Side-chain substitutions in a minibinder against a bacterial acyl carrier protein

The starting design is an 83-residue minibinder that lays its second and third helices against a largely helical surface of a bacterial acyl carrier protein. All structures and binding outcomes described here are computed predictions, not measurements.

Target sequence: MSVNLETVARQKLAAVLTSPVEIGLLDADANMRDAYGLTSLNKILFITSLCQEAGINLTGLTEGDLAHMNTLGDVIRILAPLVDAPAVNHLQGA

Starting binder sequence: SPTLKDVYEIERKKLKKLLEDNPDVFSEREIKQALKHVEDVYEAFVKDGKELGLGDSPGLVNSLRQTLAKLIQLIQGFVKANQ

Backbone model:
Amino acid sequence: MSVNLETVARQKLAAVLTSPVEIGLLDADANMRDAYGLTSLNKILFITSLCQEAGINLTGLTEGDLAHMNTLGDVIRILAPLVDAPAVNHLQGA
Amino acid sequence: SPTLKDVYEIERKKLKKLLEDNPDVFSEREIKQALKHVEDVYEAFVKDGKELGLGDSPGLVNSLRQTLAKLIQLIQGFVKANQ
């Protein structure tokens, strides 16, 4: 599977926002709550959707990691190591 | 032994109760969005199971359970932070 974490992250963030935003115009350094009205629930939905699409198993993600995900850049930085880890993917044990 | 559907129904019910028990924290729109998300995750697992010939294999069923349980755990943490 092709995994471009930034592209998928932009797509999943846009999908949970109430207003349409062109994915290329999302500011990776902006606080997502302040700039885009991202609620804590929508953040959780965004992250779990992103992990599902990118093949990242959520067991490697901590509540501390979520607390540090305030920008799109933070999300990418924190999740990138999990893409390459031996994750518990539902296909991994085949 | 449990199926993907069995796990989905159990976890969806848990999530629905969590959300509806906290109406000061979650709007009706947010509840519907979260439940739709869980349904989409379930459908993705069903699709993968069919395409890979896994069906309701214990490994796939356990993976769904772990994924949905973690989602609920994260939402529970948010509820605690807002009470």

On binder helix 2, Glu30 rests against target Leu41, as does the nearby loop residue Phe26. Binder Gln33, Ala34 and His37 cover target Leu45, and His37 hydrogen-bonds to target Thr48. From helix 3, Lys70, Leu71, Leu74, Ile75 and Phe78 span the target from Leu58 and Leu61 across Ile44 to Ser40. Binder Phe45, Asp48, Leu52, Leu60 and Ser63 meet the target's C-terminal tail. Each variant is made from the best design so far, called the template, and is compared with it.

The first substitution is L71I, in helix 3, and predicted affinity for the target improves. Both side chains lie against target Thr48. Isoleucine branches closer to the backbone and may fit this spot better, although the contacts show no difference. This variant becomes the template.

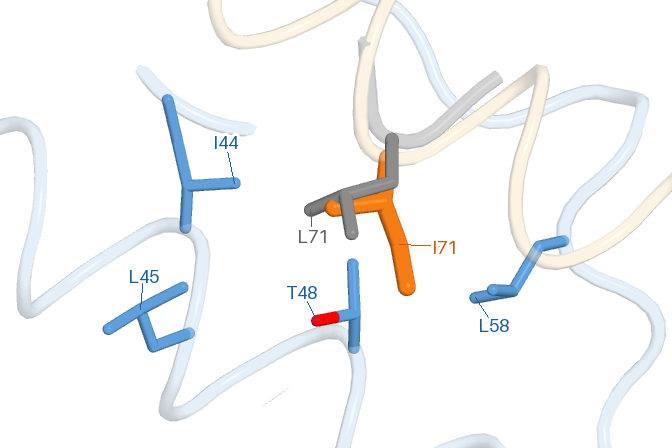
L71I, with the old side chain in gray, the new one in orange, and target Ile44, Leu45, Thr48 and Leu58 in blue. In every panel, a dashed line is a polar contact in that particular model; the text counts only contacts that most of the models share.

L74R, a turn further along, is flagged for a large predicted loss of affinity. In the template, Leu74 sits among target Ile44, Leu61 and Leu66. Arginine gains a salt bridge to target Glu63 and a hydrogen bond to the Leu61 backbone, while binder Lys70 loses its own bond to that backbone. The new polar contacts apparently cannot repay the cost of placing a charge in a hydrophobic patch, and leucine stays.

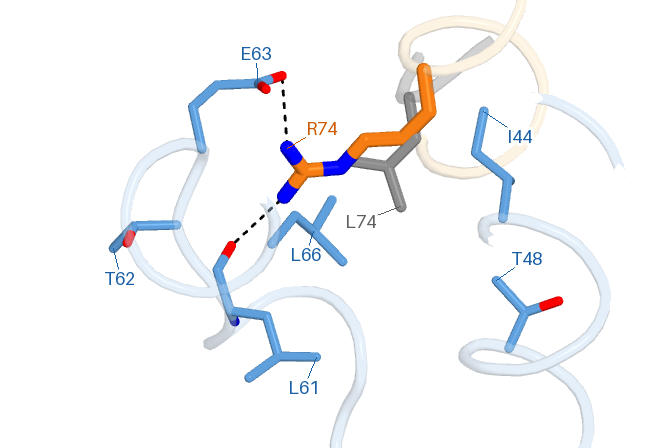
L74R among target Ile44, Leu61, Glu63 and Leu66.

I75V, also in helix 3, is expected to weaken binding. Isoleucine reaches target Leu41 and Ile44, whereas valine, one carbon smaller, reaches only Ile44. Binder Ala34 also loses touch with Leu41, so poorer coverage of that leucine is a likely cause. Ile75 is retained.

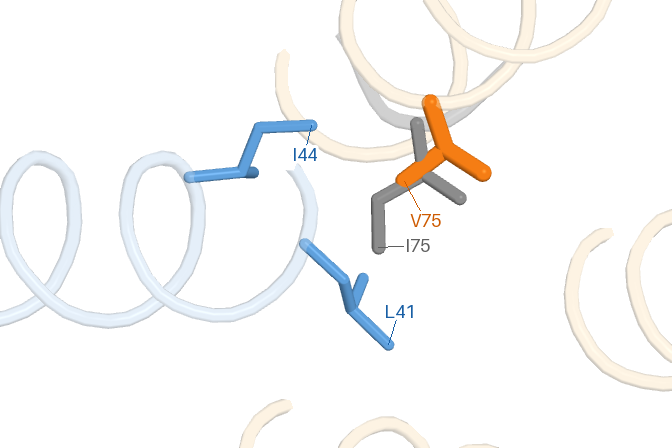
I75V beside target Leu41 and Ile44.

Relative to the template, L74H makes the modelled interaction far weaker. The variant cannot be placed reliably on the target, so its contacts are unknown. A polar ring is plausibly a poor replacement for leucine against target Ile44, Leu61 and Leu66, and the substitution is dropped.

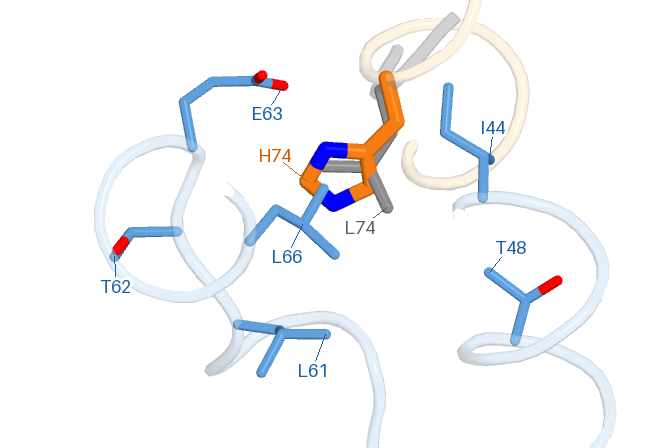
L74H with target Ile44, Thr48, Leu61 and Leu66.

With E30V, in helix 2, predicted affinity falls sharply. Valine touches target Leu41 as glutamate does, although binder Ala34 no longer reaches it. That small change hardly explains so large an effect. The missing charge or valine's low helix propensity may contribute. The template keeps Glu30.

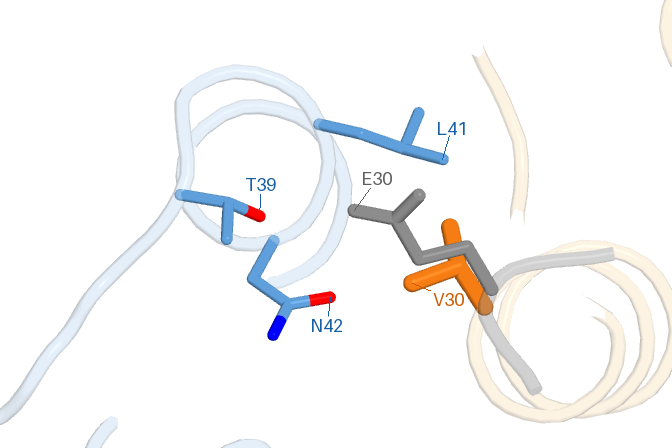
E30V near target Thr39, Leu41 and Asn42.

R29Y, at the adjacent position, registers as having little effect on computed affinity. Arg29 has no lasting partner on the target in this template, and tyrosine only grazes target Thr18. An aromatic ring probably offers little unless it is buried, and arginine remains.

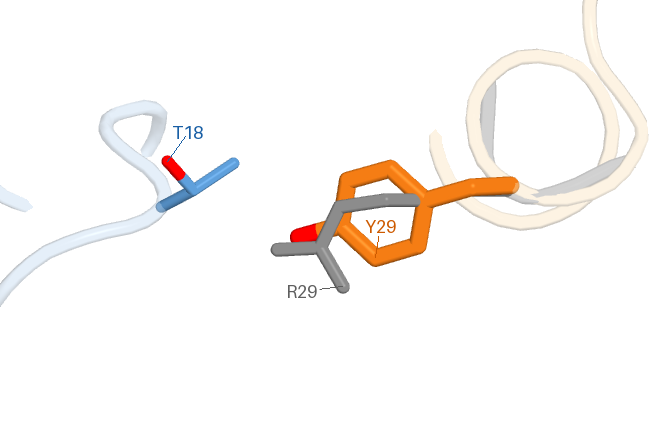
R29Y next to target Thr18.

H37Q, further along helix 2, is predicted to weaken binding. Glutamine preserves the contacts with target Leu45 and Ser49 and the hydrogen bond to Thr48, though binder Ala34 slips off target Leu41. The rigid histidine ring may make the same interactions at less cost than a flexible chain, and it is kept.

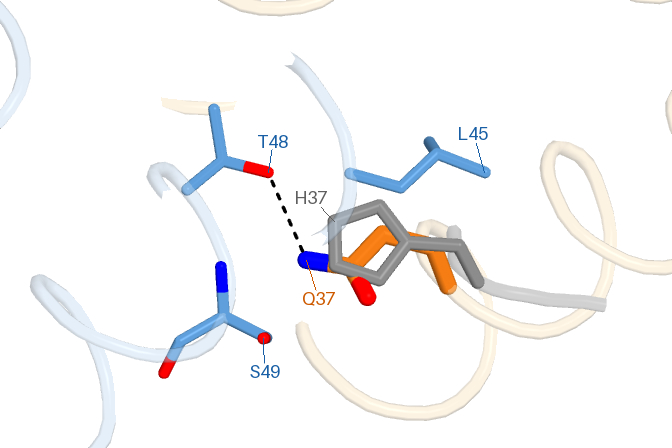
H37Q facing target Leu45, Thr48 and Ser49.

Compared with the template, F45N in helix 2 makes the computed interaction stronger. Phenylalanine here only brushes target Gln52, and asparagine does the same, so the contacts leave the gain unexplained. A polar residue may simply suit this peripheral position better. The new template carries L71I and F45N.

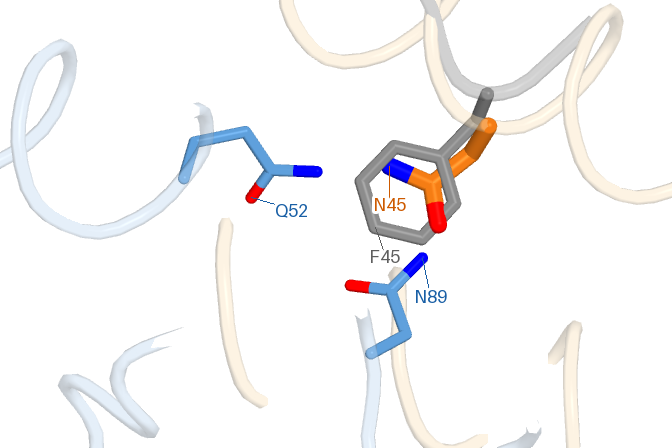
F45N with target Gln52 and Asn89.

For L52G, late in helix 2, predicted affinity holds about level. Leucine leans on Gln92 in the target's tail, and glycine gives up that contact, which suggests that it contributes little. The template is unchanged.

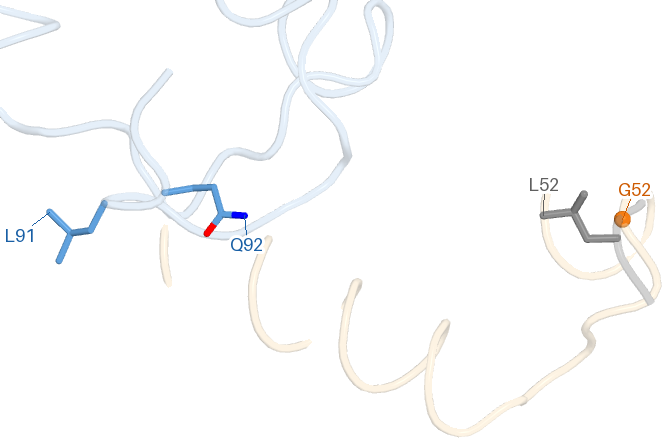
L52G near target Leu91 and Gln92.

H37S points to a large drop in modelled affinity. Serine still touches target Leu45 but loses Ser49 and the hydrogen bond to Thr48. Together with the milder loss for glutamine, which keeps both, this suggests that the position needs enough reach to place a polar group at Thr48. His37 stays.

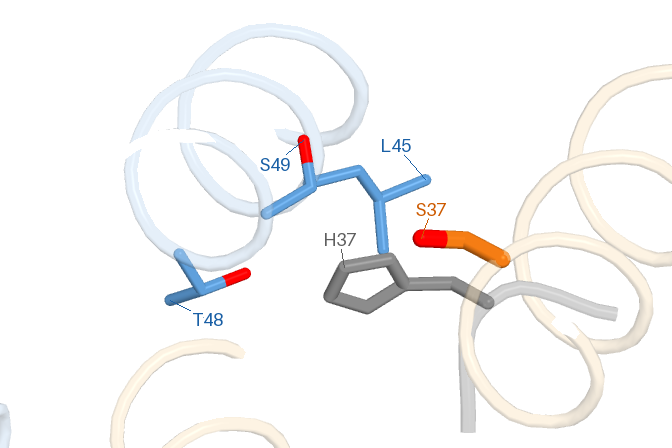
H37S opposite target Leu45, Thr48 and Ser49.

L60Q, in helix 3, is expected to leave binding essentially unchanged. Leucine's faint contact with target Leu91 disappears, and elsewhere binder Gln33 gains a hydrogen bond to target Asn42. The tail again seems to matter little, and the substitution is not carried forward.

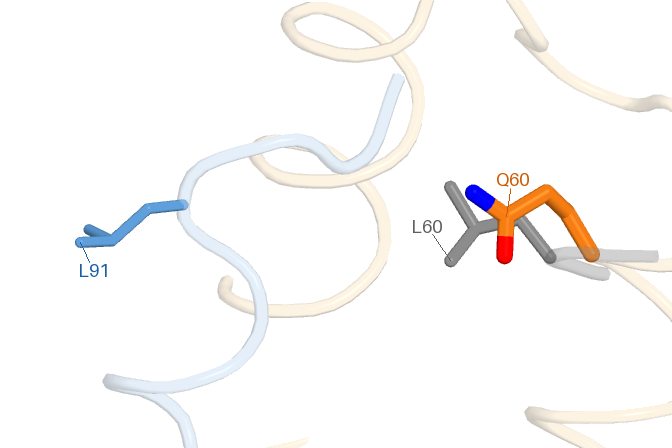
L60Q beside target Leu91.

Against the template, F78V in helix 3 makes the predicted interaction far stronger. Both residues contact target Ser40, but with valine, binder Arg29 also forms a hydrogen bond to the backbone of target Leu17. One reading is that removing the bulky ring lets the binder settle more favorably on the target. F78V joins L71I and F45N in the template.

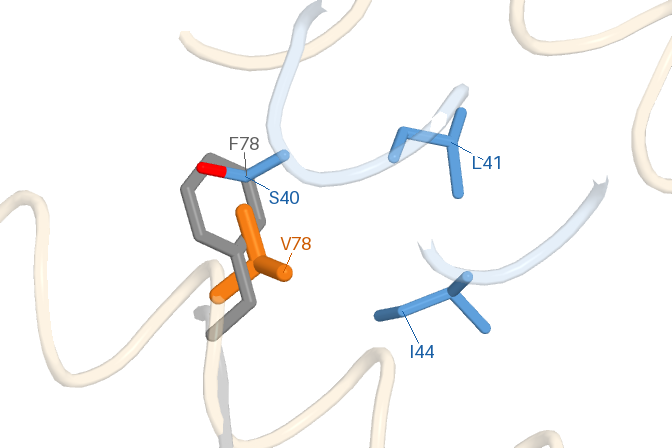
F78V with target Ser40, Leu41 and Ile44.

With L74T, computed affinity worsens greatly. Leucine bridges target Ile44 and Leu66, while the shorter, more polar threonine reaches only Ile44. Binder Thr67 also leaves target Leu58, and binder Arg29 and Lys70 lose hydrogen bonds to the target backbone at Leu17 and Thr59, respectively. Like arginine and histidine, threonine seems to lack the combination of size and nonpolar surface that this patch needs. Leu74 is retained.

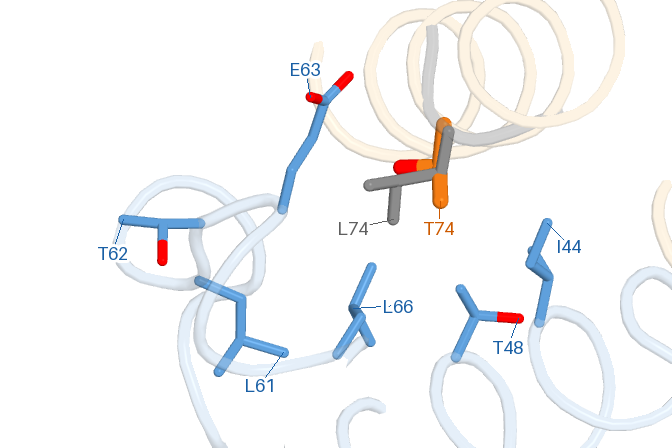
L74T among target Ile44, Leu61, Glu63 and Leu66.

L52E comes out as roughly neutral for predicted affinity. In this template, neither leucine nor glutamate holds a contact with the target, which fits the earlier tolerance of glycine. The template stays as it is.

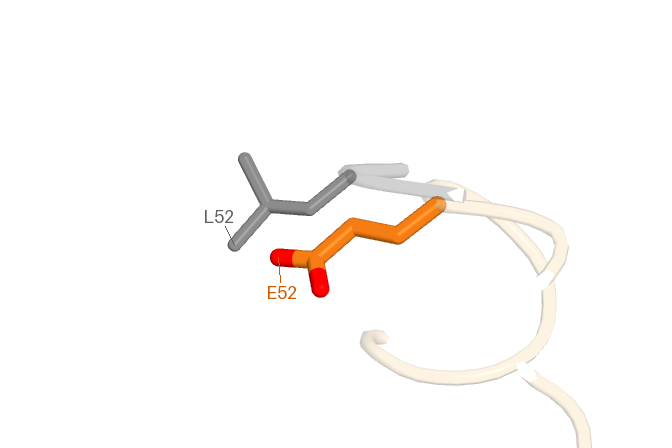
L52E, with no target residue close enough to be drawn.

V78I is expected to leave binding about where it is. Isoleucine keeps target Ser40 and adds contacts with Leu41 and Ile44, showing that extra contacts need not improve a design. Either branched aliphatic residue appears to serve in place of the larger ring, and valine remains.

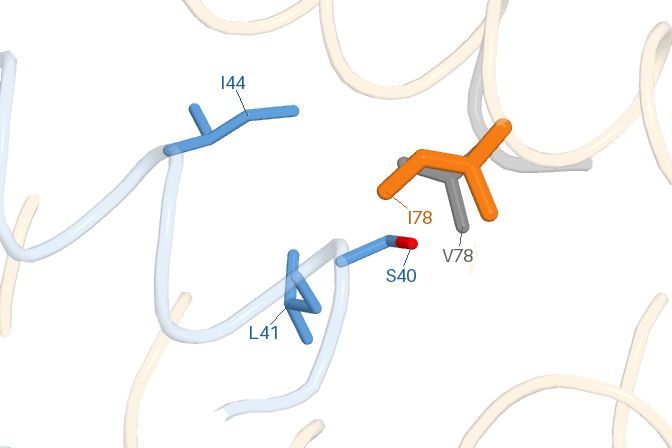
V78I alongside target Ser40, Leu41 and Ile44.

Relative to the template, E30I makes the modelled interaction much weaker. Glu30 now hydrogen-bonds to target Thr39 and lies against both Thr39 and Leu41. Isoleucine keeps only Leu41, and the bonds from binder Arg29 to target Leu17 and from binder Lys70 to target Thr59 are lost. As with valine, a nonpolar, beta-branched residue probably suits neither the helix nor this polar edge of the site. Glu30 is kept.

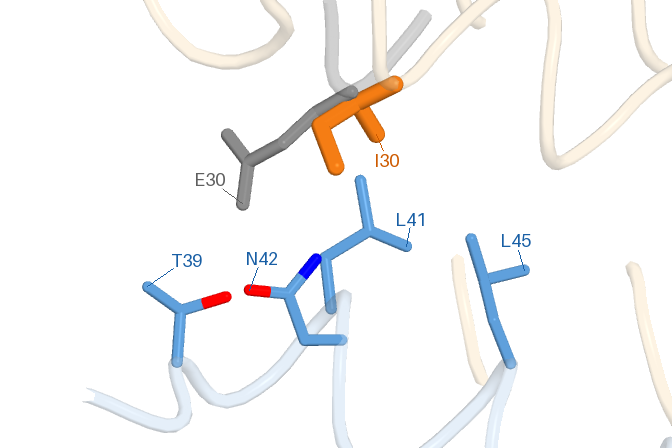
E30I near target Thr39, Leu41, Asn42 and Leu45.

For F26M, in the loop before helix 2, predicted affinity declines. Methionine still meets target Leu41. Binder Lys70 and Val78 gain contacts with target Leu61 and Ile44, respectively, but Lys70 loses its hydrogen bond to the Thr59 backbone. A rigid ring may cover Leu41 better than a flexible chain does, and Phe26 stays.

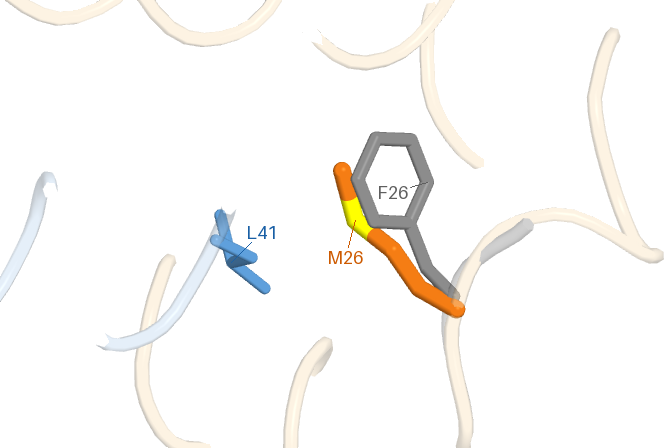
F26M against target Leu41.

The best design of the series carries L71I, F45N and F78V. It is predicted to bind far better than the starting design, and its interface is modelled with confidence.

Final binder sequence: SPTLKDVYEIERKKLKKLLEDNPDVFSEREIKQALKHVEDVYEANVKDGKELGLGDSPGLVNSLRQTLAKIIQLIQGVVKANQ

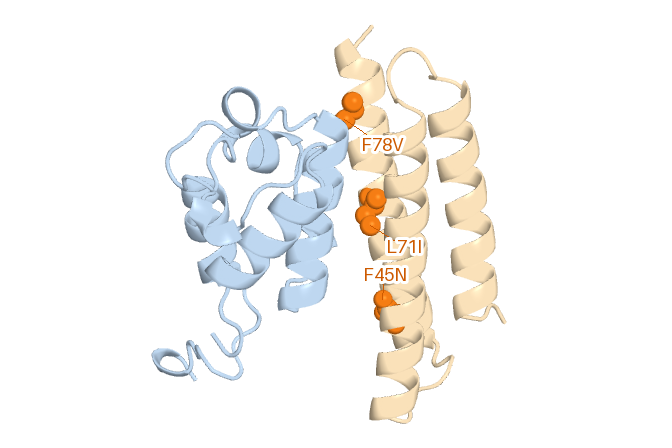
The final complex, with the target in pale blue, the binder in pale orange, and the side chains from F45N, L71I and F78V as orange spheres.

The predictions favor a binder that covers target Leu41, Ile44, Leu45 and Leu66 with well-sized side chains. On binder helix 3, this means isoleucine at 71 and 75, leucine at 74, and valine or isoleucine at 78. In the binder's loop and helix 2, they favor aromatic Phe26 over target Leu41, Glu30 within reach of target Thr39, and His37 bonded to target Thr48. Binder Arg29 and Lys70 add hydrogen bonds to the target backbone around this core.

The predictions disfavor charged or polar residues at binder position 74, shorter side chains at 37 or 75, flexible replacements for the rings at 26 and 37, beta-branched hydrophobic residues at 30, and a bulky ring at 78. At the binder's periphery, asparagine is preferred to phenylalanine at 45, while positions 52 and 60 tolerate the substitutions tried, suggesting that their contacts with the target's tail are dispensable.